# Fitting a minibinder to a Bacteroides caccae acetyltransferase-domain protein

The surface that the binder covered was mostly helix, near the start of the target chain, with leucines and aromatic rings interspersed among charged side chains. It belonged to a maltose/galactoside acetyltransferase domain-containing protein from Bacteroides caccae.

Target sequence: MFLRILNKLRRESYKLFRPILWGRSLQINGIPTIGNIKRLELGYDVSLNSDCYIQCVGGVKIDNCVTISHGVKILTSGLDTSDYPNKCICKNREHIQAPVHIGEGVWLCAGSMVMPGVTIAPKIIVAAGSVVTKNLDREGWLYAGIPAKPIKSFLK

Starting binder: MSKKEAVKKGLKLLKEFLEVVAENGLSPEDESIIEYAIGYLEKEVGEEADKKKLESLKKMFEKIKEKAKNQ

In silico complex, binder last:
């Protein structure tokens, strides 16, 4: 009972003091980490779960009905490797940023990771533990693996 | 929801949160959540009655932190 009451207070507090999350029917089943939340575009009926990490510095758009499961990571910044290894000794490490867009009804299963610049088409399921390194454009498909590859269609 | 409504809900929620952790212990995780809530409310409170409520809750929080530090 105590932990249930405390967890409810934690979730209510998280939403109440972050106005960008209001009025969206957002379900928070565990406390996420959202960096640069002002760069987040959030749809309706989204579900966020514990230990998910959403790096919005490069911009993140999450469409309606998306489920972000336990331990998912969405990244929008990475080291600029355009002059590597010539830069490997440099003092000033530069970063590039690239936005992520998660399409309507996508389910990012537990522990999956989305790399900077990725767009995921609607109704895709990303299997647990997968790493998405490129756009996923097959609506209604299951993708899995490292890197994530199309596995099967859920369309009839 | 208006910011004024959020402030009133926030003060009520903060009070409940403080009461639960006062009785059951204050974790570093909950301390951070409560500090964030206080920061928001400090910025957004406008009415004198609400400011007085917030100051009372801040004093309660300091007492809870002192108790946790000594345990």

The 71-residue minibinder met this surface mainly with two helices. Its first helix ran along the target from Phe2 to Trp22, while its second faced the target's Arg10, Phe17, Arg18 and Pro19. None of these binders was made or tested, so every structure and binding effect is a prediction. Each candidate was built from the running best and compared with it.

## 1. V21I, Y36E and Y40F

With V21I, Y36E and Y40F, computed binding went down, and the starting design remained the running best. Binder position 21 only grazed the target's Leu6 either way. Glu36 formed a salt bridge with the target's Arg18 but lost the tyrosine's contact with target Phe17, while the binder's Phe40 kept the target's Phe17 and Pro19 and added Trp22. Perhaps the lost ring contact outweighed those gains.

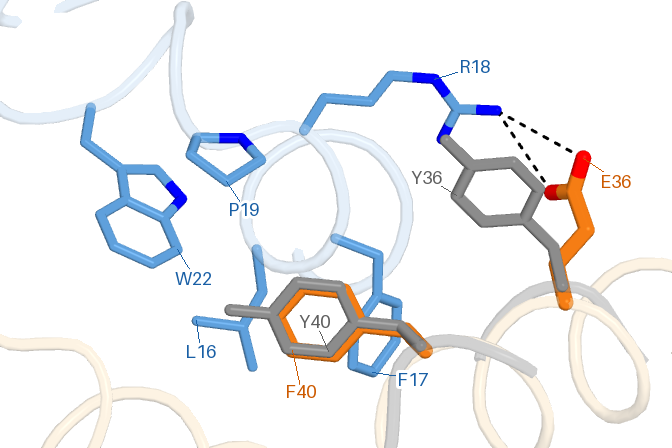
Y40F and Y36E near the target's Phe17, Arg18, Pro19 and Trp22, with old side chains gray, new ones orange and target residues blue. Each close-up shows one of several predicted models, with close polar atoms joined by dashes; the discussion ignores those that don't recur across predictions.

## 2. A6M, K9M and L13V

The combination of A6M, K9M and L13V was predicted to weaken binding greatly and was dropped. In the binder's first helix, Ala6 had touched the target's Trp22, Lys9 its Leu16, and Leu13 its Leu9, Glu12 and Ser13. The candidate could not be placed reliably on the target. Valine is shorter than leucine and less suited to a helix, which made L13V a plausible but unproven cause.

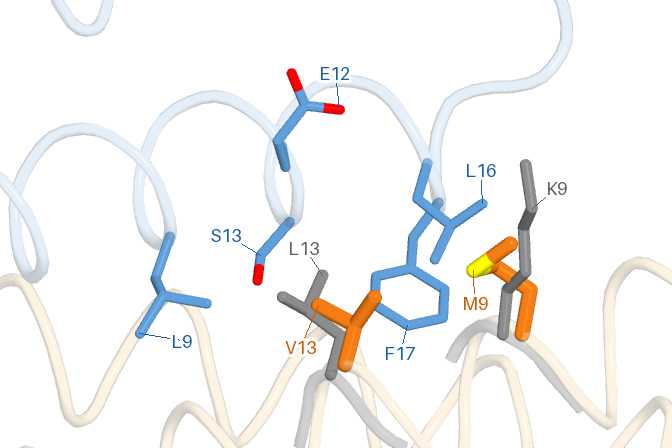
L13V and K9M beside the target's Leu9, Glu12, Ser13 and Leu16.

## 3. E29I

The single mutation E29I came out ahead in the prediction and became the running best. Glu29, in the binder's second helix, had only brushed the target's Arg10, whereas isoleucine rested against the target's Ile31. The binder's Ile33 now reached that residue too, and its Ser27 gained a hydrogen bond to target Arg10. A nonpolar neighbor for the target's isoleucine was apparently worth more than a loosely engaged charge.

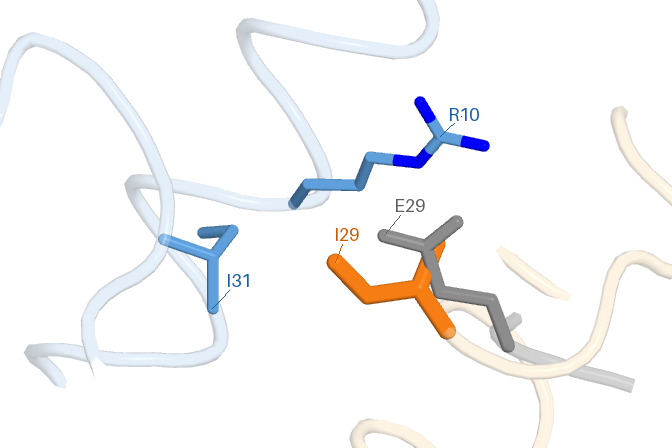
E29I with the target's Arg10 and Ile31.

## 4. E16R, F17Y and Y36K

Together, E16R, F17Y and Y36K were expected to reduce affinity, so they were left behind. The binder's Arg16 made fuller contact with target Leu9, and its Tyr17 kept the phenylalanine's partners, target Leu6, Leu9, Arg10 and Ser13. Lys36 lost target Phe17 and brought a positive charge against target Arg18. That pairing, or the new hydroxyl near the leucines, may have been costly.

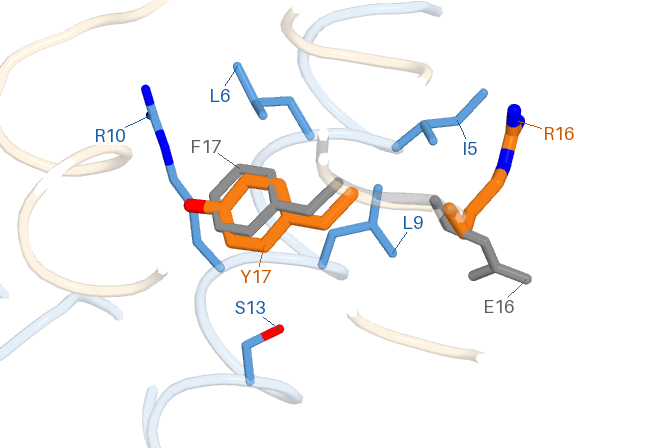
F17Y and E16R beside the target's Leu6, Leu9, Arg10 and Ser13.

## 5. V20G

V20G was predicted to be very harmful and was rejected. Val20, in the binder's first helix, had nestled among the target's Phe2, Leu6 and Leu9, and without it no dependable binding arrangement emerged. Glycine probably both emptied this hydrophobic spot and loosened the helix.

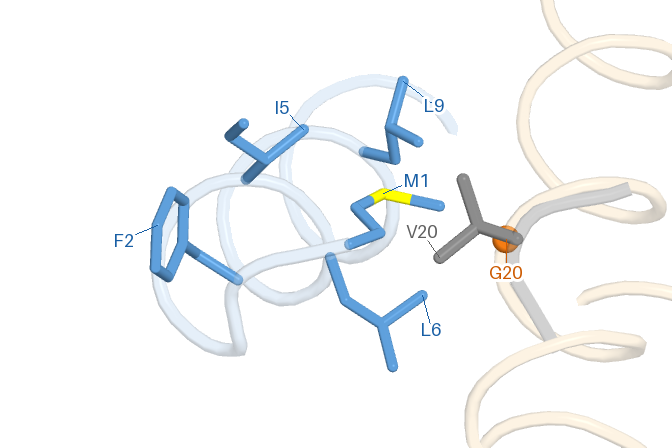
V20G among the target's Phe2, Ile5, Leu6 and Leu9.

## 6. M1F, D30S and Y36L

Computed binding fell steeply with M1F, D30S and Y36L, and the running best stood. The binder's Met1 had touched target Leu16, its Asp30 had formed a salt bridge with target Arg10, and its Tyr36 had lain against target Phe17 and Arg18. The candidate's position on the target was uncertain. Serine could not supply the aspartate's charge, although any of the mutations might have contributed.

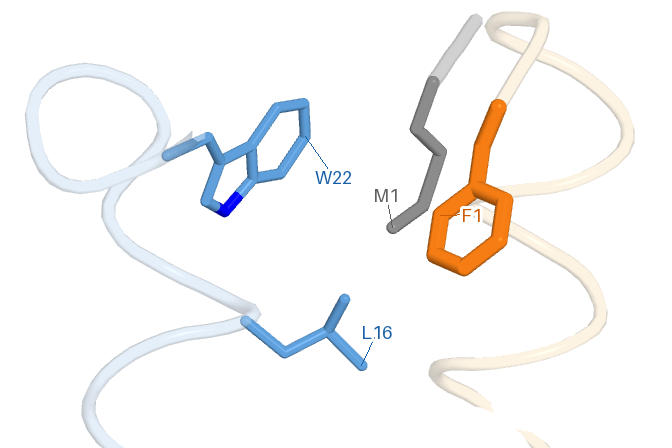
M1F, laid onto the earlier design's pose, near the target's Leu16 and Trp22.

## 7. D30E

On its own, D30E came out far behind in the prediction and was discarded. Glutamate kept the negative charge that had paired the binder's Asp30 with the target's Arg10, yet the complex could no longer be modelled with confidence. Charge alone was evidently insufficient, and the salt bridge may have depended on aspartate's shorter reach.

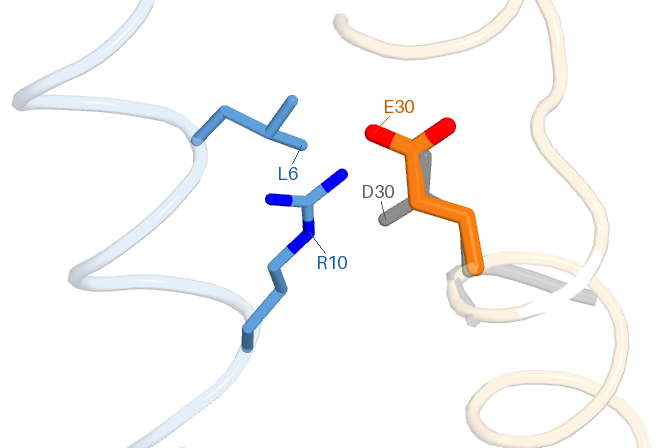
D30E, laid onto the earlier design's pose, beside the target's Leu6 and Arg10.

## 8. N24M, S27Y and Y36W

The candidate with N24M, S27Y and Y36W was expected to reduce affinity sharply and was not kept. The binder's Asn24 had touched target Phe2, its loop residue Ser27 had hydrogen-bonded to target Arg10, and its Tyr36 had met target Phe17 and Arg18. Every replacement was larger, so crowding was one possibility, but there was no trustworthy structure to check.

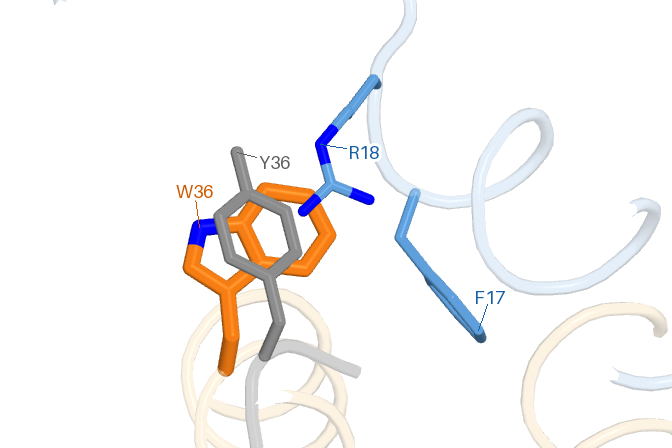
Y36W, laid onto the earlier design's pose, with the target's Phe17 and Arg18.

## 9. A6M, I33L and Y36H

With A6M, I33L and Y36H, computed binding went up, and all three entered the running best. The binder's Met6 reached target Leu16 as well as Trp22, although its Met1 lost Leu16. Leu33 stayed against target Arg10 and exchanged target Ser13 and Ile31 for Tyr14. His36 kept the contacts with target Phe17 and Arg18 and added a hydrogen bond to that phenylalanine's backbone, as a compact ring with polar nitrogens can.

No single mutation could be credited. Still, the result suggested that A6M alone had not sunk candidate 2.

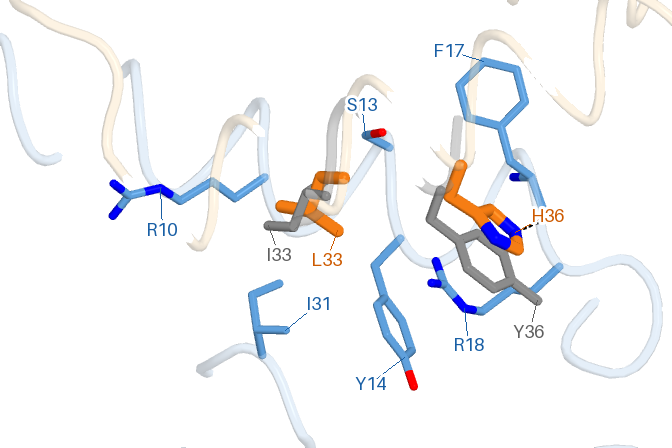
I33L and Y36H with the target's Arg10, Tyr14, Phe17, Arg18 and Ile31.

## 10. V21I

Tried alone, V21I was predicted to be harmless but no real help, and valine stayed. The longer side chain still only skimmed the target's Leu6, while the binder's Glu16 settled against target Leu9. This pointed to Y36E or Y40F as the likelier source of the loss in candidate 1.

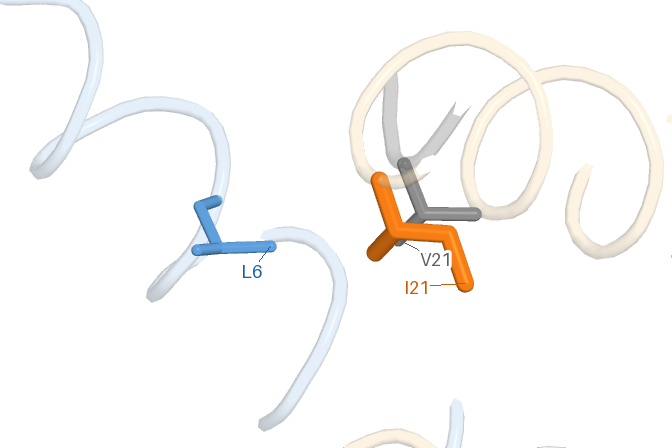
V21I next to the target's Leu6.

## 11. L41F

L41F was predicted to weaken binding severely, so leucine was retained. Leu41, in the binder's second helix, had pressed against the target's Phe17, and the mutant had no convincing placement. Both side chains are hydrophobic, which suggested a problem of shape: the larger, rigid ring may not have fitted.

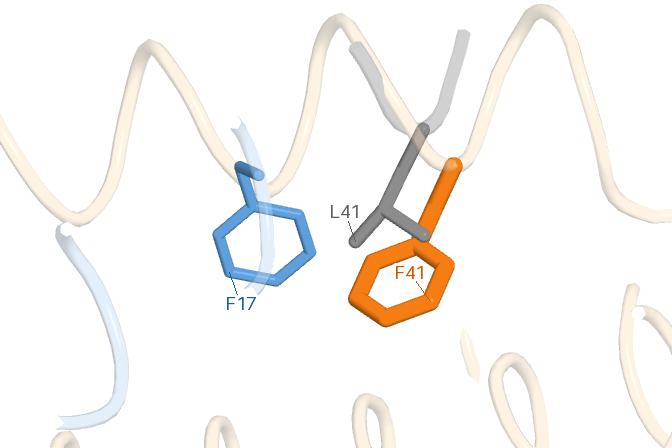
L41F beside the target's Phe17.

## 12. K9R, E16M and A37G

K9R, E16M and A37G left computed binding about the same and were not adopted. The binder's Arg9 touched target Leu16 as lysine had, its Met16 leaned more fully on target Leu9, and its Gly37 nearly lost target Phe17. Elsewhere, the binder's Met1 gained target Trp22 and its Leu14 gained target Phe17. These shifts may have been minor or may have cancelled out.

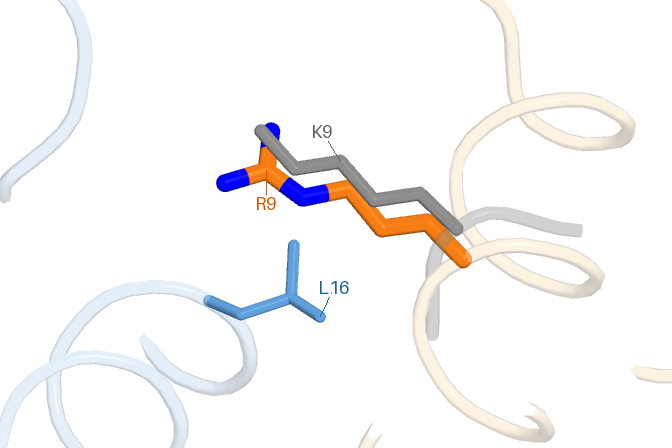
K9R alongside the target's Leu16.

## 13. M6L, L13N and A37Q

The set M6L, L13N and A37Q came out far behind in the prediction and was set aside. The binder's Met6 had covered target Leu16 and Trp22, its Leu13 had met target Glu12, Ser13 and Leu16, and its Ala37 had faced target Phe17. How the candidate would dock was unclear. As in candidate 2, losing Leu13 accompanied a large decline, though a bulkier residue at binder position 37 could also have interfered.

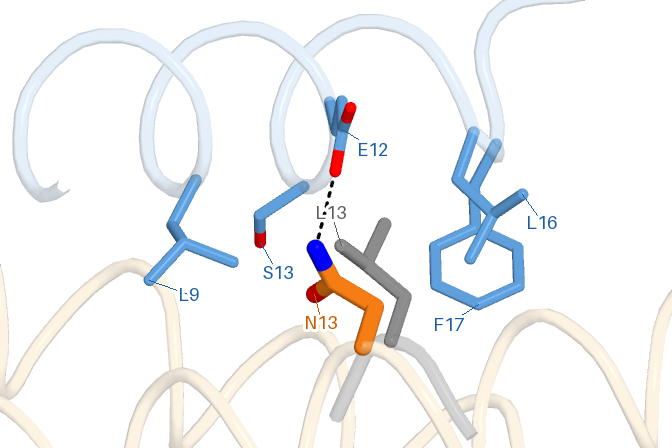
L13N with the target's Leu9, Glu12, Ser13 and Leu16.

## 14. S27A, A37G and Y40Q

The mutations S27A, A37G and Y40Q were expected to enhance affinity, and this candidate became the running best. Locally, contacts were lost: Ala27 gave up the hydrogen bond to target Arg10, Gly37 hardly reached target Phe17, and Gln40 kept that ring but lost target Pro19. However, the binder's Met1 gained target Leu16 and Trp22, and its Met6 gained target Phe17. Smaller side chains on the second helix may have let the binder settle closer, although A37G had brought no net gain in candidate 12.

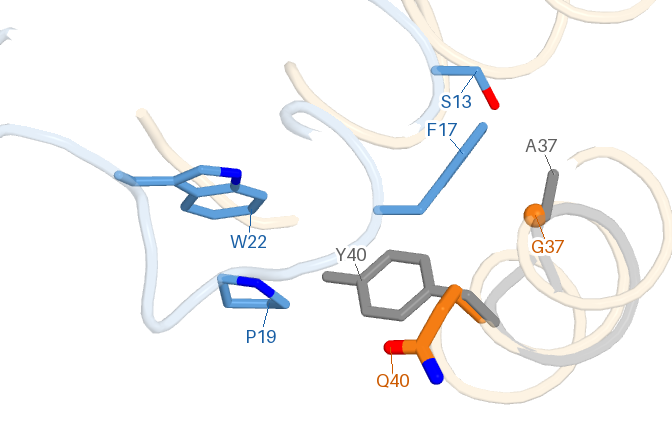
Y40Q and A37G near the target's Ser13, Phe17, Pro19 and Trp22.

## 15. Q40V

Q40V made essentially no difference to predicted binding, and glutamine stayed. Valine touched the target's Phe17 just as glutamine had, so this binder position appeared to accept a modest side chain, polar or not.

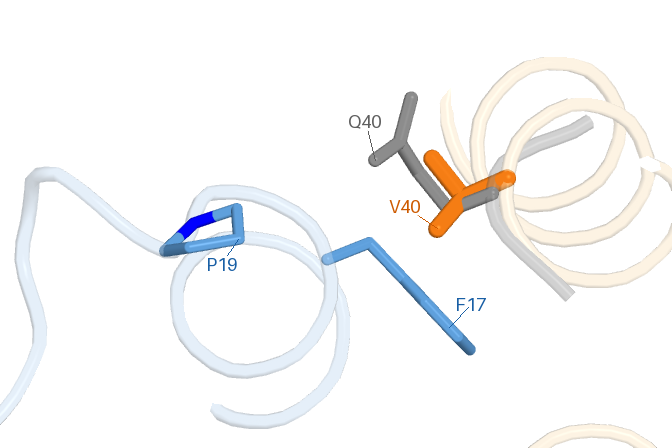
Q40V beside the target's Phe17 and Pro19.

## 16. V21A, A27N and H36F

Computed binding dropped heavily with V21A, A27N and H36F, and none was carried forward. The binder's Val21 and Ala27 had made only glancing contact with target Leu6 and Arg10, respectively, whereas its His36 had hydrogen-bonded to the backbone of target Phe17. Phenylalanine's side chain cannot form that bond, making H36F a suspect, but no reliable complex was available to confirm it.

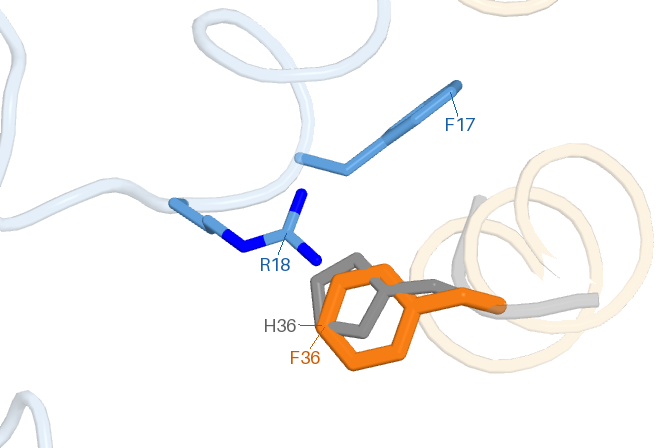
H36F with the target's Phe17 and Arg18.

## What the target wants from a binder

Candidate 14 was the overall best and came out far ahead of the starting design in the prediction, with a confidently modelled interface. It carried A6M, S27A, E29I, I33L, Y36H, A37G and Y40Q.

Final binder: MSKKEMVKKGLKLLKEFLEVVAENGLAPIDESLIEHGIGQLEKEVGEEADKKKLESLKKMFEKIKEKAKNQ

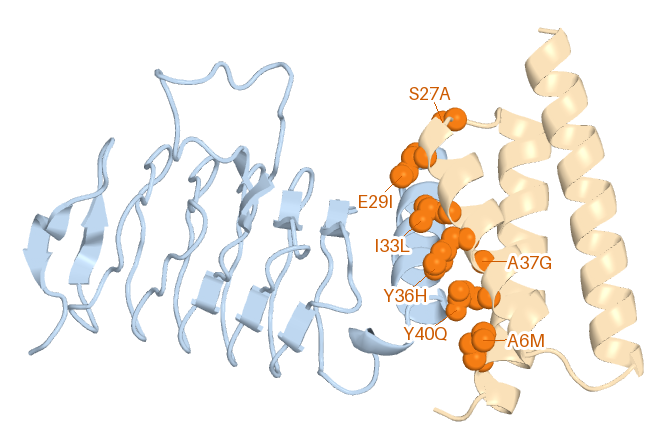
The whole final complex, with the target pale blue, the binder pale orange and the side chains that differ from the start as orange spheres.

The predictions favored a hydrophobic face on the binder's first helix. Val20 sat against target Phe2 and Leu9, the binder's Phe17 and Leu13 followed the target helix, and its Met6, helped by Met1, covered target Leu16 and Trp22. Only Val20 was examined alone.

On the second helix, single mutations supported a nonpolar Ile29 beside target Ile31, the short acidic Asp30 opposite target Arg10, and Leu41 against target Phe17. With less certainty, the predictions favored Leu33 near target Tyr14, a hydrogen-bonding His36, a very small residue at binder position 37 and a modest one at 40.

The clearest things to avoid, by these predictions, were glycine at binder position 20, a longer acid at 30 and phenylalanine at 41. Replacing the binder's Leu13, or putting a charged or purely nonpolar side chain at its position 36, also looked risky, though those changes only ever came with other mutations.